The target is a DUF6922 domain-containing protein from Bacteroidota.

Target sequence: MKPKIINSALLWEYDLETFNYKQYYKIVIERVLERGNLDEWREMVVLYSTEKILETIDWSAQLDKRDKDFSRFFLSSEFLHVTQR

Starting nanobody, numbered sequentially along its chain: QVQLVETGGGLVQAGGSLRLSCAASGSTSSLDAVGWFRQAPGKEREFVATIIWLDGNTYYADSVKGRFTISRDNGKNMVYLQMHSLKPEDTAIYYCAASIRVLLTSERDADYWGQGTQVTVSS

All structures and binding outcomes here are computed predictions, not measurements.

## Step 1: Positions 55, 103 and 106

Once Asp55→Glu + Leu103→Phe + Ser106→Thr was introduced, the predicted interaction weakened sharply, and no reliable binding pose emerged. In CDR2, Asp55 had hydrogen-bonded to target Ser77 and touched Phe79. In CDR3, Leu103 had rested against target Asp67 and Phe70, while Ser106 had no consistent partner. Larger side chains may have crowded the interface, but no single mutation could be blamed.

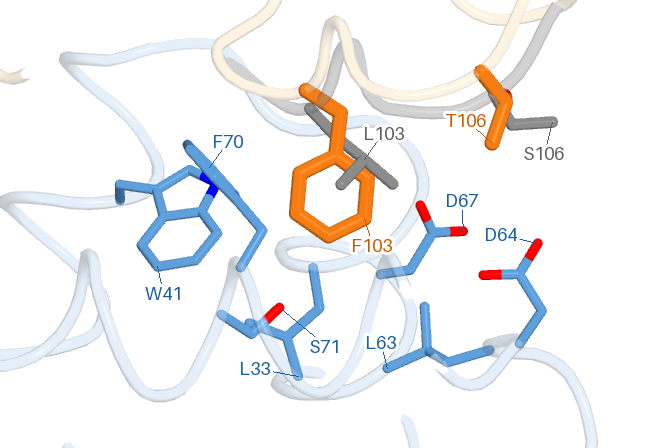
Leu103→Phe + Ser106→Thr near target Trp41, Asp67 and Phe70, with old side chains gray, new ones orange and target residues blue. Dashes in these pictures mark polar contacts in a single prediction; some don't hold up in repeat predictions, and the text doesn't count them.

## Step 2: Position 105

Predicted binding after Thr105→Gln was worse than that of the starting design. Both side chains lay against target Arg66 and Phe70, but only threonine hydrogen-bonded to Asp67. Its short reach probably suited that acid better than glutamine's long, flexible arm.

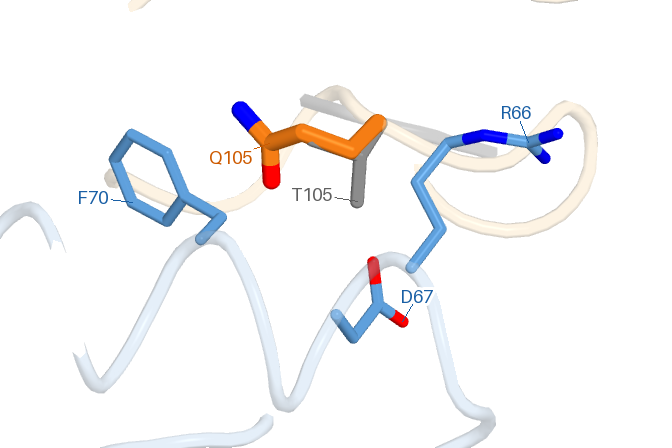
Thr105→Gln with target Arg66, Asp67 and Phe70.

## Step 3: Position 58

With Thr58→Ile in place, modelled binding was far weaker, with no dependable pose. This CDR2 threonine had only grazed target Phe73, so its contacts did not explain the loss.

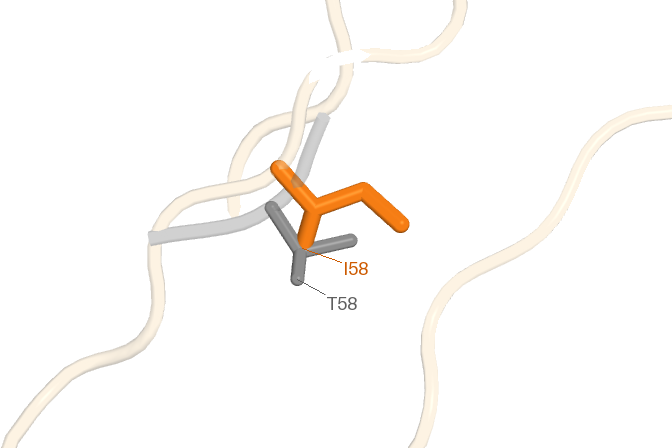
Thr58→Ile, with no target residue close enough to draw.

## Step 4: Position 55

In the Asp55→Gly variant, the binder's predicted hold was stronger. The hydrogen bond to target Ser77 disappeared, and glycine merely brushed Phe79. The binder's Asn57 gained contact with target Phe74, while its Leu54 left target Leu38. Glycine's backbone freedom may have let CDR2 settle more favorably. This became the best design so far.

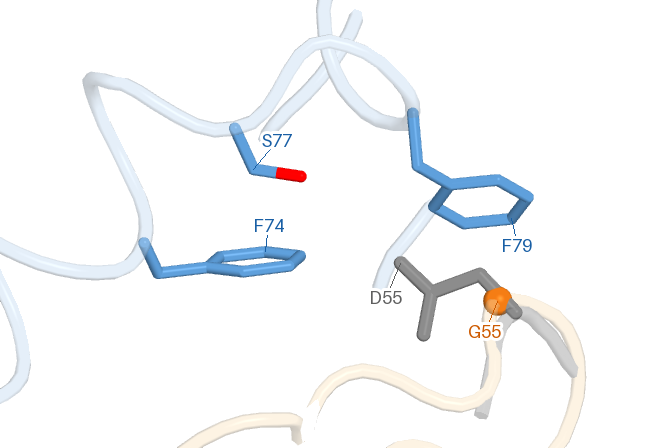
Asp55→Gly with target Phe74, Ser77 and Phe79.

## Step 5: Position 57

Once Asn57→Pro was added, the computed interaction strengthened, and the mutation was kept. Asparagine had touched target Phe73 and Phe74 and hydrogen-bonded to Ser77. Proline gave up that bond but reached Phe79 as well, and the binder's Ile52 replaced Leu54 against Phe79. A rigid, nonpolar ring plausibly suited this aromatic patch better than an amide.

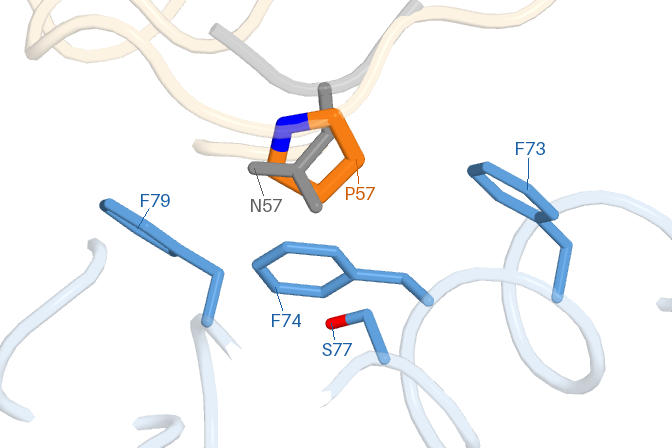
Asn57→Pro with target Phe73, Phe74, Ser77 and Phe79.

## Step 6: Position 30

Predicted binding after Ser30→Arg was on par with that of the best design so far. Neither residue at this CDR1 position made lasting contact with the target, so the added charge apparently had little to act on. Serine stayed.

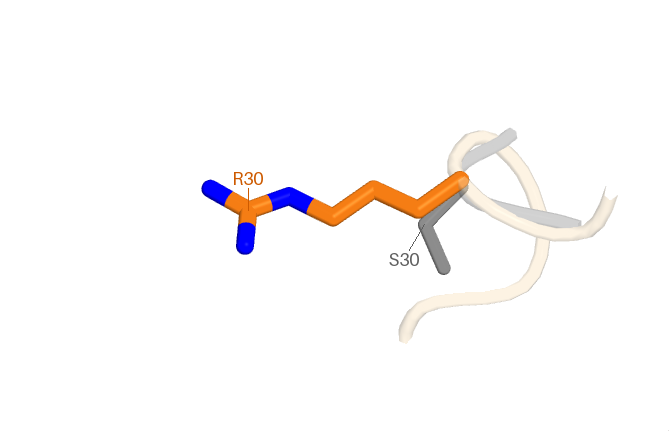
Ser30→Arg, with no target residue near enough to show.

## Step 7: Position 57

With Pro57→Ala in place, binding was expected to be weaker. Of proline's three aromatic partners on the target, alanine retained Phe74 and lost Phe73 and Phe79. A lone methyl group seemed too small to span the patch.

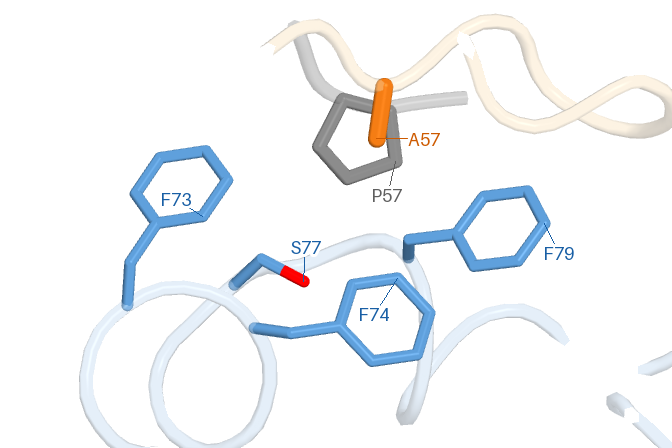
Pro57→Ala with target Phe73, Phe74, Ser77 and Phe79.

## Step 8: Position 105

In the Thr105→Asp variant, the modelled hold was much weaker, and the binder could not be placed with confidence. Threonine had hydrogen-bonded to target Asp67 while touching Arg66 and Phe70. Aspartate probably could not donate that bond and would have set one negative charge against another.

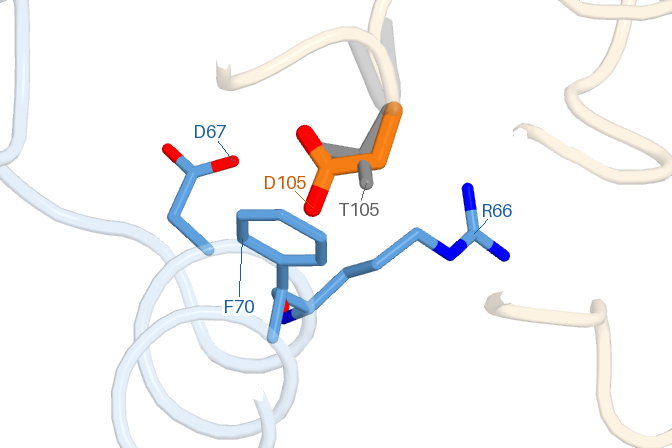
Thr105→Asp laid onto the earlier design's pose, with target Arg66, Asp67 and Phe70.

## Step 9: Position 102

Once Val102→Arg was introduced, the predicted interaction weakened drastically, leaving no trustworthy pose. This CDR3 valine had nestled among target Asn37, Leu38, Trp41, Phe70 and Phe74, with a backbone-to-backbone hydrogen bond to Gly36. Such a largely hydrophobic pocket was unlikely to accept a long, charged side chain.

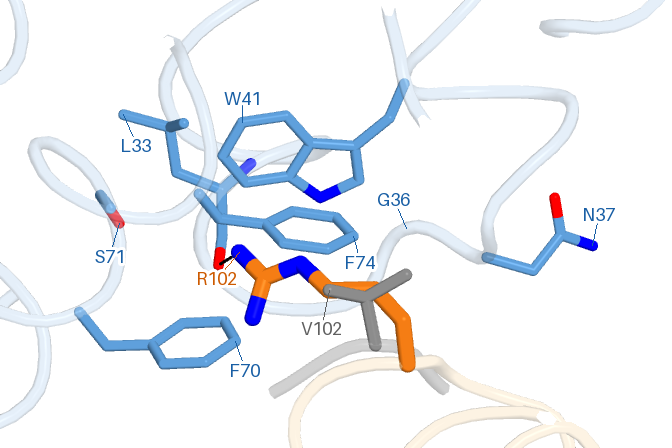
Val102→Arg with target Gly36, Asn37, Trp41, Phe70 and Phe74.

## Step 10: Position 103

Computed binding after Leu103→Met matched that of the best design so far. Methionine lay against target Asp67 and Phe70 just as leucine had, suggesting that either medium-sized hydrophobic chain could serve. Leucine was retained.

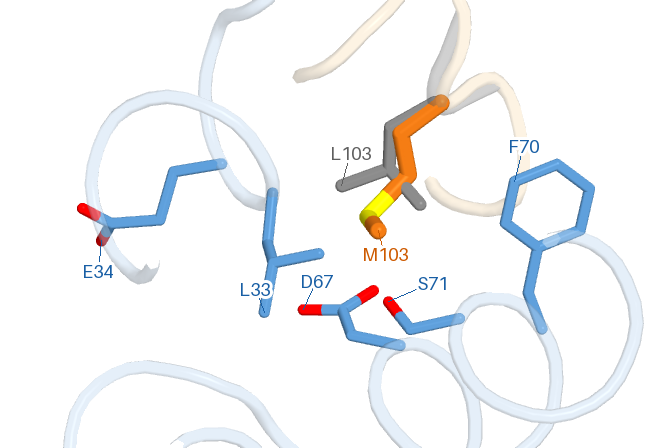
Leu103→Met with target Glu34, Asp67 and Phe70.

## Step 11: Position 59

With Tyr59→Glu in place, predicted binding was far weaker. The CDR2 tyrosine had covered target Asp69, Phe70 and Phe73. Glutamate kept only Phe70, and the binder's Thr105 lost its own contact with that residue. Removing the ring and putting an acid near Asp69 probably both hurt.

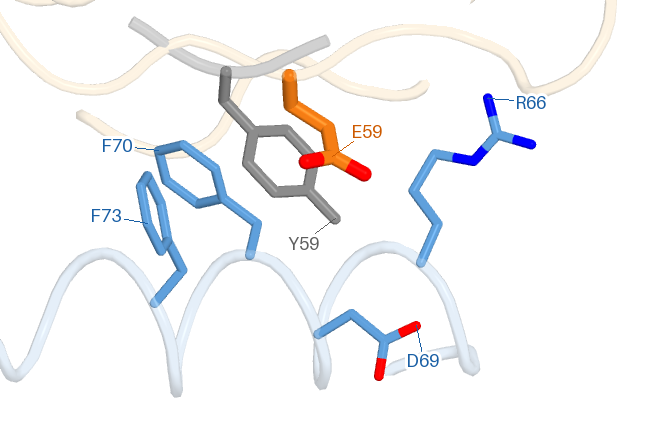
Tyr59→Glu with target Asp69, Phe70 and Phe73.

## Step 12: Positions 32, 57 and 59

In the Asp32→Ser + Pro57→Val + Tyr59→Ser variant, the predicted hold was weaker. In CDR1, Ser32 preserved the hydrogen bond to the backbone of target Leu38 but not aspartate's packing against Asn37 and Leu38. Val57 lost target Phe79, and Ser59 lost Asp69 and Phe73. The binder's Thr105 gained a backbone hydrogen bond to target Arg66. Thinner coverage of the aromatic patch was a plausible cause, though the mutations could not be judged separately.

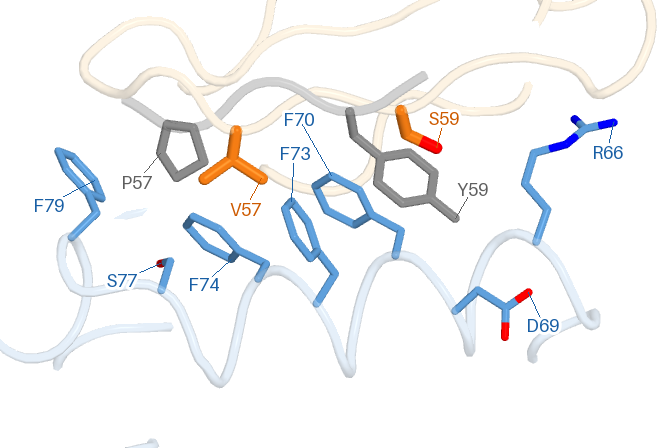
Pro57→Val + Tyr59→Ser with target Asp69, Phe70, Phe73, Phe74 and Phe79.

## Step 13: Positions 52, 59 and 103

Once Ile52→Ser + Tyr59→Met + Leu103→Arg was introduced, the modelled interaction weakened greatly. Ser52 hardly reached target Phe74 and Phe79, where isoleucine had packed, and Met59 lost Phe73. Arg103 kept leucine's partners, adding contact with target Glu34 and a salt bridge to Asp67. The binder's Leu54 regained target Phe79, and Thr105 made a backbone hydrogen bond to target Arg66. These gains apparently could not offset the lost hydrophobic packing, although no mutation was isolated.

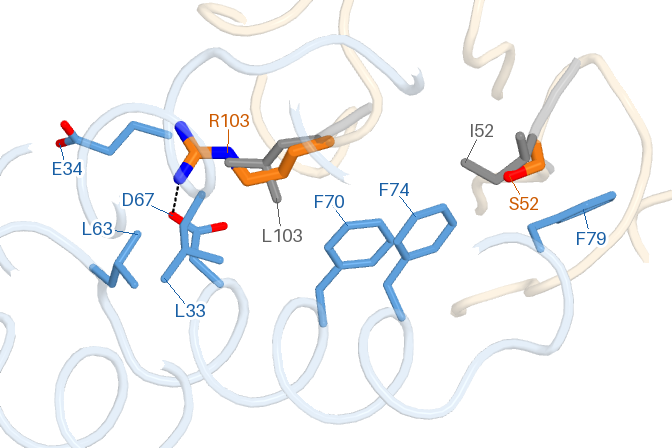
Leu103→Arg + Ile52→Ser with target Glu34, Asp67, Phe70, Phe74 and Phe79.

## Step 14: Position 100

Predicted binding after Ile100→Arg was level with that of the best design so far. Both residues only skimmed target Asn37, so this CDR3 side chain seemed to contribute little. The mutation was not kept.

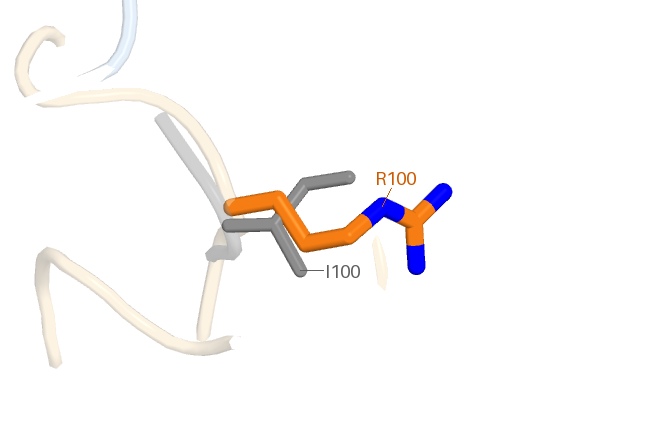
Ile100→Arg, with no target residue within drawing range.

## Step 15: Position 59

With Tyr59→His in place, computed binding was weaker. Histidine still met target Phe70 and Phe73 but lost Asp69, while the binder's Thr50 picked up Phe70. The smaller, more polar ring appeared to be only a partial substitute for tyrosine.

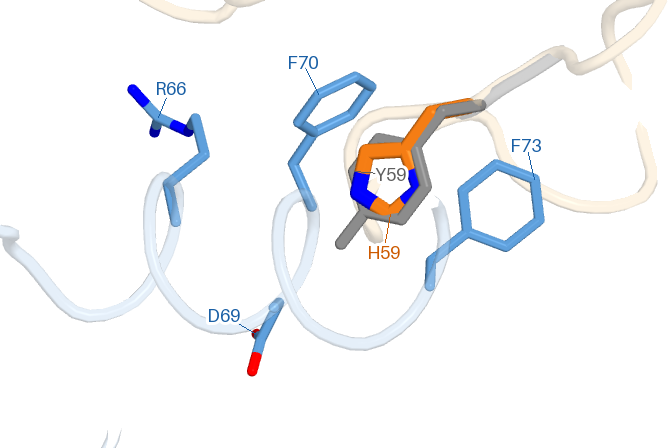
Tyr59→His with target Asp69, Phe70 and Phe73.

## Step 16: Positions 30, 32 and 58

In the Ser30→Arg + Asp32→Ser + Thr58→Ala variant, the predicted hold was stronger, and all three mutations were carried forward. Arg30 found no steady partner, and Ala58, like threonine, only grazed target Phe73. Ser32 kept the hydrogen bond to target Leu38's backbone while shedding the packing on Asn37 and Leu38. The binder's Pro57 gained contact with target Ser77. Ser30→Arg alone had made little difference, but the contacts did not reveal which mutation or combination helped.

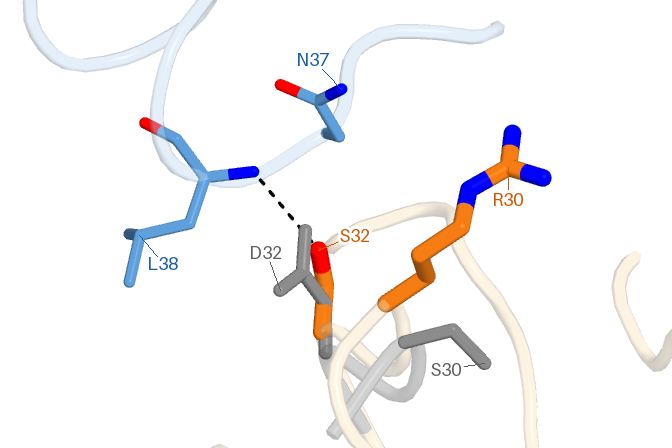
Asp32→Ser + Ser30→Arg with target Asn37 and Leu38.

## Step 17: Position 102

Once Val102→Leu was introduced, the predicted interaction weakened relative to the new best design. Leucine kept the backbone hydrogen bond to target Gly36 and the hydrophobic contacts, but lost Asn37. The pocket seemed to favor valine's compact shape as well as its nonpolar character.

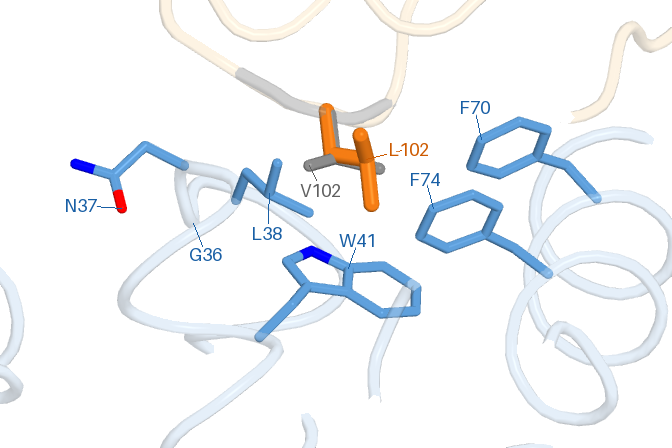
Val102→Leu with target Gly36, Asn37, Leu38, Trp41, Phe70 and Phe74.

## Step 18: Position 59

Modelled binding after Tyr59→Phe was comparable to that of the best design so far. Phenylalanine covered the same target residues, Asp69, Phe70 and Phe73, implying that the ring mattered and the hydroxyl was dispensable. Tyrosine remained.

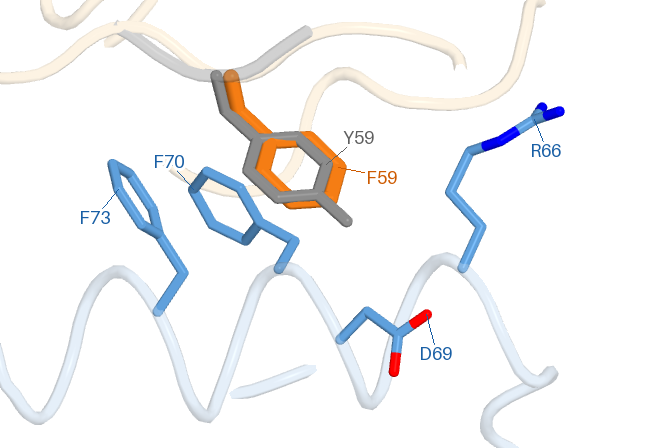
Tyr59→Phe with target Asp69, Phe70 and Phe73.

## Step 19: Position 59

With Tyr59→Arg in place, binding was predicted to be far weaker. Arginine touched only target Phe73 and formed no salt bridge with Asp69, although the binder's Thr105 gained a backbone hydrogen bond to target Arg66. Neither charge, it seemed, could replace an aromatic ring here.

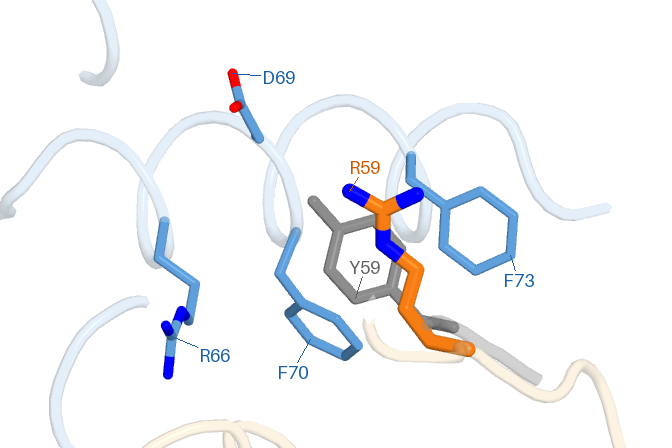
Tyr59→Arg with target Asp69, Phe70 and Phe73.

## What the predictions favored

The best design came from step 16 and carried Ser30→Arg + Asp32→Ser + Asp55→Gly + Asn57→Pro + Thr58→Ala. It had a confidently modelled interface and far better predicted binding than the start.

Final sequence: QVQLVETGGGLVQAGGSLRLSCAASGSTSRLSAVGWFRQAPGKEREFVATIIWLGGPAYYADSVKGRFTISRDNGKNMVYLQMHSLKPEDTAIYYCAASIRVLLTSERDADYWGQGTQVTVSS

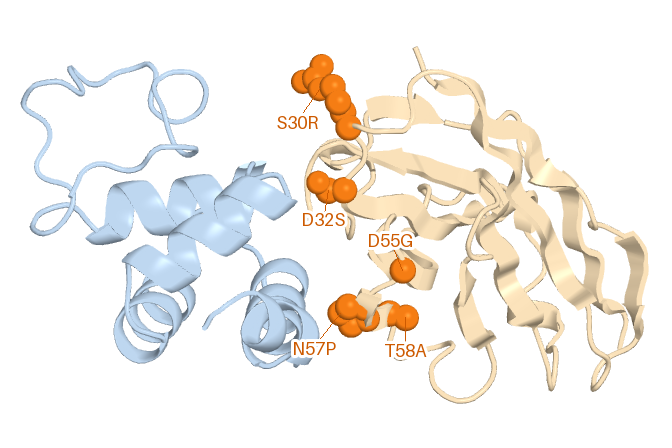
The whole final complex, with the target pale blue, the binder pale orange and side chains that differ from the start as orange spheres.

The predictions favored close nonpolar packing against the target's Phe70, Phe73, Phe74 and Phe79. In CDR2, that meant proline at 57 and tyrosine or phenylalanine at 59, with Ile52 alongside and a flexible glycine at 55. Hydrogen bonds to target Ser77 were expendable.

In CDR3, they favored a compact valine at 102 in the pocket by target Leu38 and Trp41, leucine or methionine at 103, and threonine at 105 to hydrogen-bond with target Asp67. The binder's Arg108 salt bridge to that same acid persisted but was never tested, while positions 30 and 100 tolerated arginine.

The changes to avoid, according to the models, were charge at 59 or 102, a larger side chain at 102, alanine at 57, histidine at 59, glutamine or aspartate at 105, and isoleucine at 58.